# Side-chain replacements in a minibinder against a Bacillota metalloenzyme domain-containing protein

The target was a metalloenzyme domain-containing protein from Bacillota, possibly a single domain of it. Its site consisted mostly of loops, which faced helices 2 and 3 of an 88-residue minibinder.

Target sequence: MNKIIGKIKSLACLIFTKRRTDAGEGTEGLGERITTVTATLLELFDVKPPKNIEKASREVLNICDGKKIDRAVIYNPDAIAWWLFEKYKDRFEKAIEISDIYVQRASVMPSVTPVCFASMYTGLLPKYHGIRAYKKPVLKCKTIFDHMLENGKKCCIVSTSGDSISKIFLERDMDYFIYDSIEEVNQKALEVLDSDYDLVVIYNGNYDAKMHKFGPESEEAISALDENLEFYCKLIEKIKSSDKTTFFGFCSDHGCHEIDGECGSHGLDTYEDMNVVHIYGVS

Starting binder: MKTLEEALEKAVKFVEENKEDVSGIEWQLYIAFEHALRKLKEGKKLKTEALRKYFEKALKVLKNYKSYNEKTQKKLIELIEEIKEVLK

Computed backbone of the complex, before any changes:
Amino acid sequence: MNKIIGKIKSLACLIFTKRRTDAGEGTEGLGERITTVTATLLELFDVKPPKNIEKASREVLNICDGKKIDRAVIYNPDAIAWWLFEKYKDRFEKAIEISDIYVQRASVMPSVTPVCFASMYTGLLPKYHGIRAYKKPVLKCKTIFDHMLENGKKCCIVSTSGDSISKIFLERDMDYFIYDSIEEVNQKALEVLDSDYDLVVIYNGNYDAKMHKFGPESEEAISALDENLEFYCKLIEKIKSSDKTTFFGFCSDHGCHEIDGECGSHGLDTYEDMNVVHIYGVS
Amino acid sequence: MKTLEEALEKAVKFVEENKEDVSGIEWQLYIAFEHALRKLKEGKKLKTEALRKYFEKALKVLKNYKSYNEKTQKKLIELIEEIKEVLK
Repeated sequence: MNKIIGKIKSLACLIFTKRRTDAGEGTEGLGERITTVTATLLELFDVKPPKNIEKASREVLNICDGKKIDRAVIYNPDAIAWWLFEKYKDRFEKAIEISDIYVQRASVMPSVTPVCFASMYTGLLPKYHGIRAYKKPVLKCKTIFDHMLENGKKCCIVSTSGDSISKIFLERDMDYFIYDSIEEVNQKALEVLDSDYDLVVIYNGNYDAKMHKFGPESEEAISALDENLEFYCKLIEKIKSSDKTTFFGFCSDHGCHEIDGECGSHGLDTYEDMNVVHIYGVS
Repeated sequence: MKTLEEALEKAVKFVEENKEDVSGIEWQLYIAFEHALRKLKEGKKLKTEALRKYFEKALKVLKNYKSYNEKTQKKLIELIEEIKEVLK
């Protein structure tokens, strides 16, 4: 059984690796890239994606079966690797059950937070959006927020102060709910679902912080993973009680790896850092 | 003959002195250097085999990935090779 599964994964890896190599960023990410998120969201809102960004994920679009959506709510937990998902899949069971699909996604290089979220929410590889290092400048190219705003849609970001999502998308005519604590962020994220936002983007960096400080499988990091999954489920339960047709996602930016069992990091072109789980649904 | 502490101090100092010129890769590897150095200065036992395997993996990745700043990447590779040489 495991050998057959391994052979199937190996063949799929070869196919996707060849495509990524031809397209040019990193070699260890498998499947579609996180750059598909922007065009996927735009198509769900009947906004034509620009020709210069990564094409939408057909697999994700299909969960909506041609239905139009009223809004999108994307939860962005930092550093939730595909290997972590595979190893701790029991902990994801409720999140999977309340959603429609989960998929393996390839990150971008360098696999660090500001680079990866810039790619996710522009649909551009790092060489084109310009954040190619661990720096948090305001993006000057068009982001999903620019496309949404140009089409009369209302957007917000709910995040913690100092993180990449709270900084790189500033200077746009949208709402930024930036707090010092994750508790405040989570409370506000629930509150904005009672408002008329078309796109809600939410960030949580707690797993990444604990993973760095204590290691990716430390009690502290796994507790943070559980907190992320619990809040995602709470968010989706509120979404399901609404009359709005809502597309939702659990969309991490990059993976992570252990250093010595007591510390962790990311940023390398490795299987561990370049592969994440994305979970999607519509209600 | 360089000690592990001296090799780690050199790597930490290089990244800190070049933080405006380094990519995210170098900054993330700094986390490993600083972690190991801190354990040494606190008198804690290092997981030497795990660190050696980590730096072997990092070297393979760095040699195959072309950073936009090739100069700092080449120096980082040299520093990691020095650390790996003195790990036991």

All structures and binding outcomes were computed, and none came from an assay. Each variant was made from the template, meaning the best design so far, and every replacement was in the binder.

## G24->V, A32->E and K47->R

G24 lay at the edge of target P110, V112, A133 and Y134, A32 rested against target I259, and K47 formed a salt bridge with target E262. Carrying these replacements, the binder was predicted to be far weaker than the template, which was retained. The variant could not be placed reliably. Crowding at position 24 or a charge beside the nonpolar I259 may have been responsible.

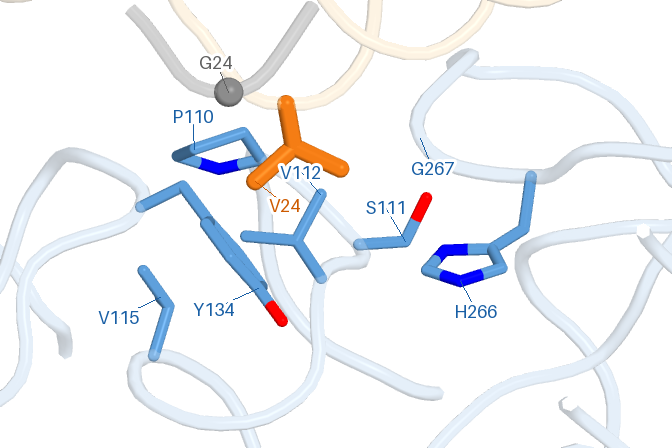
G24->V laid onto the template's pose near target P110, V112 and Y134, with the old side chain gray, the new orange and target residues blue. Dashes in these pictures mark polar contacts in a single prediction; the text follows the consensus of the predictions, so the two can differ.

## E20->D and A58->I

E20 grazed target K135, and A58 had no stable contact. With these replacements, predicted affinity held steady, and neither was kept. D20 made a backbone hydrogen bond to K135 and I58 reached target L268, while binder V61 lost target D269. These small changes may have offset one another.

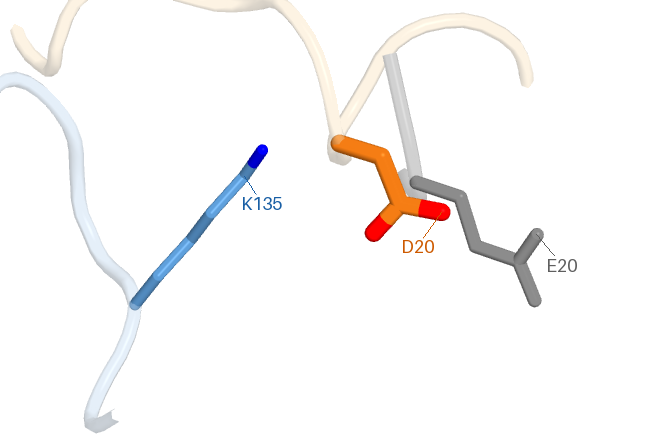
E20->D beside target K135.

## A32->D, Y54->I and Y65->A

A32 and Y54 both met target I259, Y54 also packed against and hydrogen-bonded to target H257, and Y65 lay on target M109. Following these replacements, the binder was expected to bind far less tightly, and the template stood. No reliable binding mode emerged. An acid at position 32 was again suspect, as was the removal of two aromatic rings.

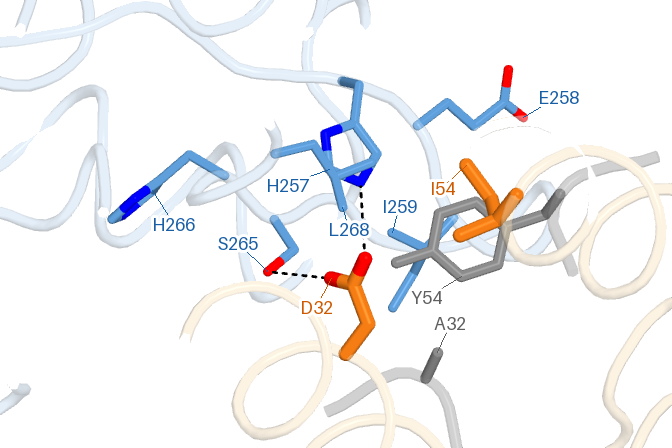
Y54->I and A32->D near target H257, I259 and S265.

## K39->F and Y54->F

K39 formed salt bridges with target D260 and E262, and Y54 engaged target H257 and I259. The prediction was a large loss in affinity, and the pair was dropped. F39 touched E262 without pairing charges, and F54 kept its packing but not the hydrogen bond. The binder shifted, and its Q28 lost target V112 and a backbone hydrogen bond to target S265. Phenylalanine probably suited the acidic loop poorly, although either replacement could have contributed.

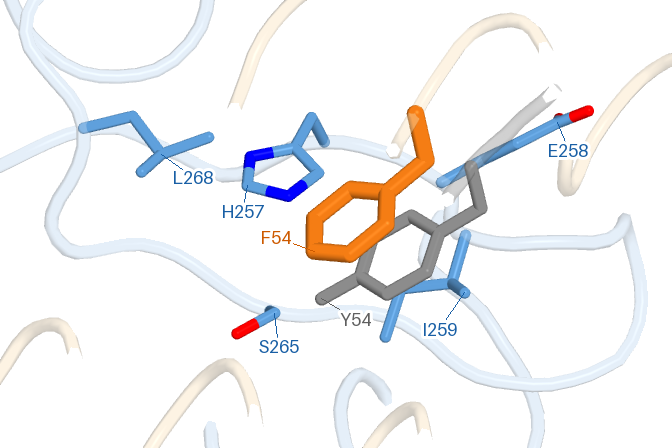
Y54->F near target H257 and I259.

## E20->K, I25->P and L29->A

I25 packed against target M109, while E20 and L29 only brushed target K135 and L268, respectively. The sequence containing these replacements was modelled as binding more loosely and was set aside. K20 gained a backbone hydrogen bond to K135, but P25 left M109, A29 had no stable contact, and binder Q28 again lost target V112. Proline may have distorted helix 2.

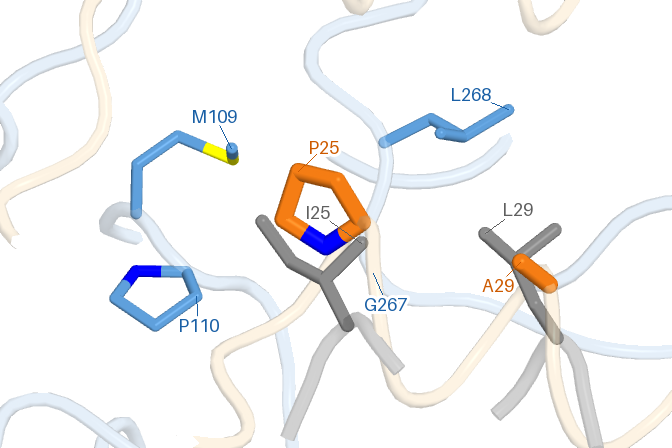
I25->P and L29->A near target M109, P110, G267 and L268.

## Y54->H and E70->K

Y54 lay against target H257 and I259, whereas E70, in helix 4, had no lasting contact. In this variant, the binder's predicted hold was essentially unchanged, and the template remained. H54 preserved the packing without the hydrogen bond to H257, and binder K57 lost its salt bridge to target E272. Both polar links therefore appeared dispensable.

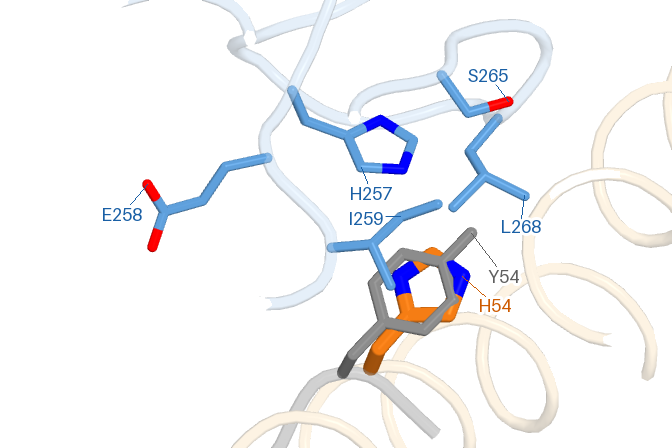
Y54->H near target H257 and I259.

## A50->L and Y65->W

A50 touched target D260, and Y65, in a loop, covered target M109. Carrying these larger residues, the binder was predicted to be about as strong as the template, and neither was adopted. L50 and W65 kept the same partners, while binder K57 lost its pairing with target E272. The added bulk apparently found nothing further to grip.

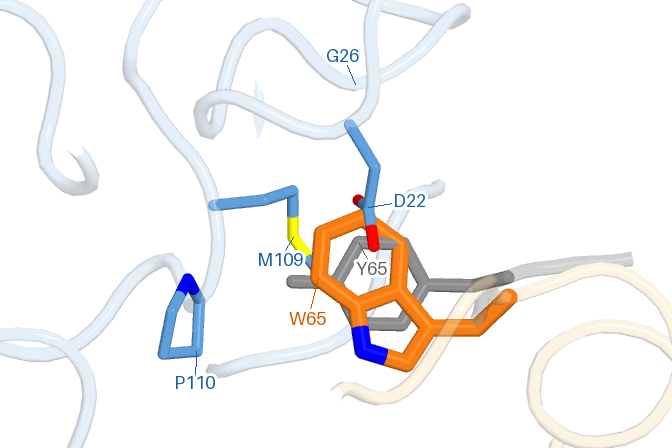
Y65->W near target M109 and P110.

## V61->S, Y65->M and Y68->Q

V61 contacted target L268 and D269, Y65 target M109, and Y68 target R132. The binder was modified at all three positions, and its computed affinity stayed level, so the template was kept. S61 retained L268 and hydrogen-bonded to the D269 backbone, M65 stayed on M109, and Q68 only skimmed R132. Losses elsewhere, including binder W27 against target Y134, may have balanced the new bond.

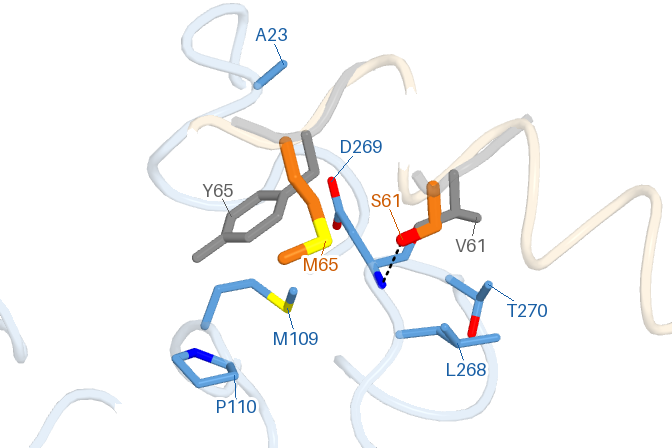
V61->S and Y65->M near target M109, L268 and D269.

## Y54->G and V61->D

In helix 3, Y54 covered target H257 and I259, and V61 met target L268 and D269. Following these replacements, far weaker binding was predicted, and both were discarded. D61 kept L268 and hydrogen-bonded to the D269 backbone, but G54 had no stable contact, and the binder moved, parting its A32 from I259. Likely causes included the missing ring, glycine's poor fit to a helix and repulsion between D61 and D269.

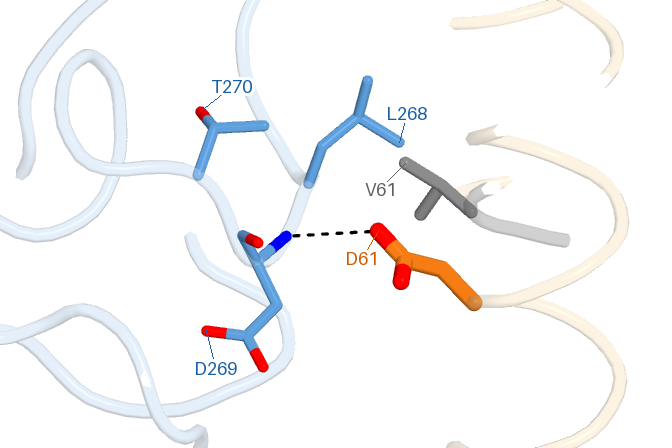
V61->D near target L268, D269 and T270.

## I31->V, Y54->F and K57->M

I31 rested on target H212 and Y54 on target H257 and I259, while K57 touched target T270 and paired with target E272. The computed result was a loss in affinity, leaving the template in place. In a shifted pose, V31 fell short of H212, F54 kept its packing, and M57 met H257 and T270. Shortening residue 31 may have mattered, although F54 had now appeared in two weakened variants.

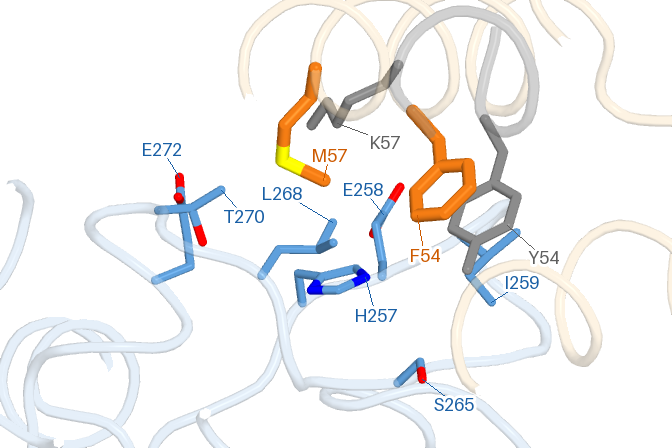
Y54->F and K57->M near target H257, I259, T270 and E272.

## A50->R and Y68->F

A50 sat against target D260, and Y68 against target R132. The sequence containing both replacements was predicted to bind with much the same tightness and was not carried forward. R50 kept D260 and added a salt bridge to target E258, while F68 made only glancing contact with target R132 and A133. The bridge may have been worth little, or been cancelled by the looser packing.

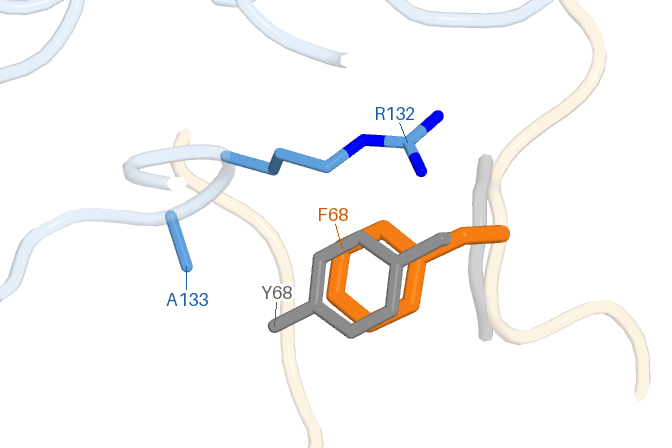
Y68->F near target R132 and A133.

## G24->E and A58->E

G24 lightly touched target P110, V112, A133 and Y134, and A58 lacked a steady partner. In this variant, the modelled hold on the target was weaker, and the template stayed. E24 packed against V112 and Y134, and E58 against target L268, but the binder shifted, its W27 losing Y134 and its Q28 losing V112. E24 may have displaced these neighbours, and a charge beside L268 may also have been costly.

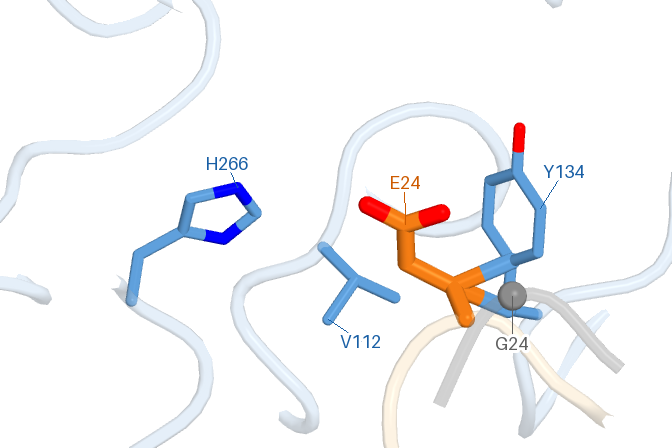
G24->E near target V112, Y134 and H266, with the template laid onto the variant's pose.

## Q28->M and V61->S

Q28 lay against target V112 and H266 and made both a backbone and a further hydrogen bond to target S265. V61 touched target L268 and D269. Carrying these replacements, the binder was predicted to be stronger, and it became the template.

M28 kept the packing and backbone bond, gave up the other bond and added target Y134. S61 kept L268 and hydrogen-bonded to the D269 backbone. Flexible, nonpolar methionine plausibly suited its valine and aromatic surroundings better than glutamine. S61 had earlier appeared in a neutral variant, which hinted at M28 as the source of the gain, but neither was tested alone.

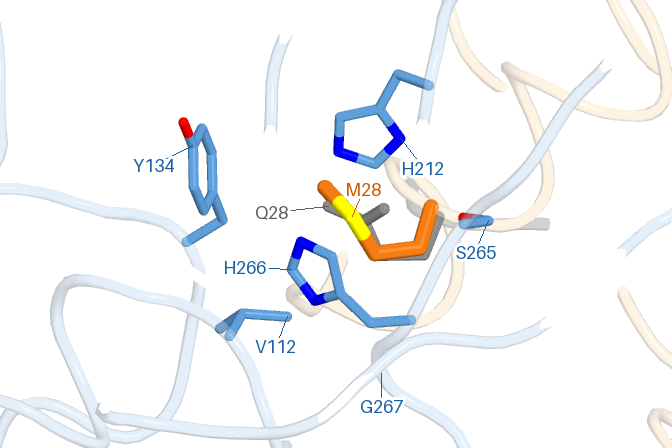
Q28->M among target V112, Y134, S265 and H266.

## L29->I, A58->S and L76->V

In the new template, A58 rested on target L268, while L29 and L76 had no stable target contact. With these replacements, predicted affinity rose, and all three were kept. I29 and S58 only brushed L268, and V76, in helix 4, stayed off the interface. Binder S61 gained another hydrogen bond to target D269 and binder Y65 reached target P110, while binder Y54 lost its hydrogen bond to target H257. The replaced residues' own contacts did not explain the gain, which may have reflected subtle repacking of the helices.

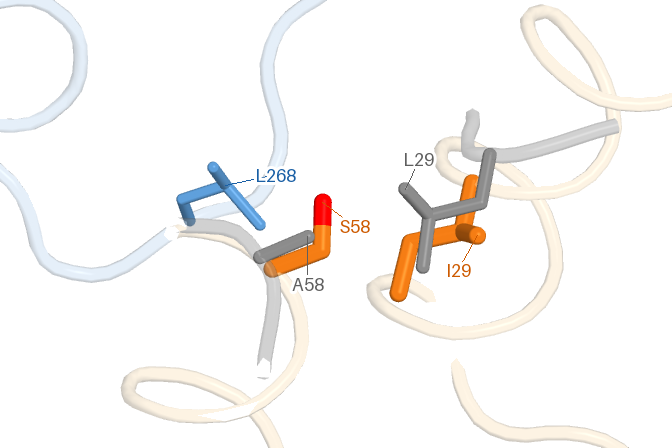
A58->S and L29->I near target L268.

## The resulting design and what the predictions favored

The best design carried Q28->M, L29->I, A58->S, V61->S and L76->V, and was predicted to bind far more tightly than the starting binder.

Final binder: MKTLEEALEKAVKFVEENKEDVSGIEWMIYIAFEHALRKLKEGKKLKTEALRKYFEKSLKSLKNYKSYNEKTQKKVIELIEEIKEVLK

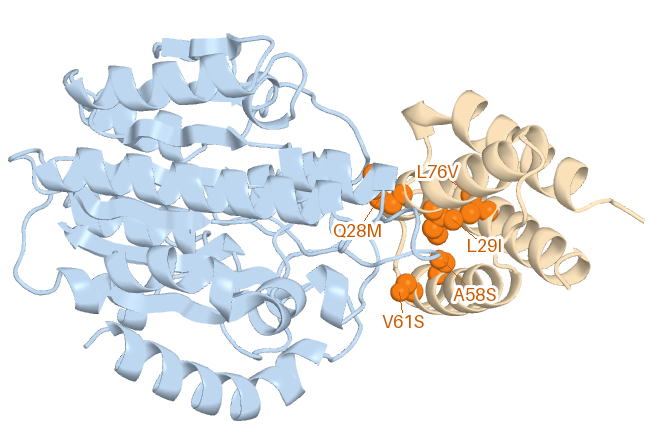
The whole final complex, with the target pale blue, the binder pale orange and side chains that differ from the start as orange spheres.

The predictions favored a largely nonpolar face on helix 2, with methionine at 28 among target V112, Y134 and H266. Around it, I25 lay on target M109 and P110, W27 on target Y134 and I31 on target H212, with small residues at 24 and 32. Binder H35, K39 and K47 supplied polar and positive partners for target D260 and E262.

On helix 3, they favored a ring with a polar group at 54, tyrosine or histidine, over target H257 and I259, although its hydrogen bond was not required. Serine at 61 fitted beside target L268 and D269. Positions 50 and 68 tolerated varied side chains, and 65 accepted other large nonpolar ones.

The changes to avoid, all inferred from combined replacements, were added bulk at 24, proline at 25, a shorter side chain at 31, acids at 32, 58 or 61, loss of the positive charge at 39, and phenylalanine, isoleucine or glycine at 54.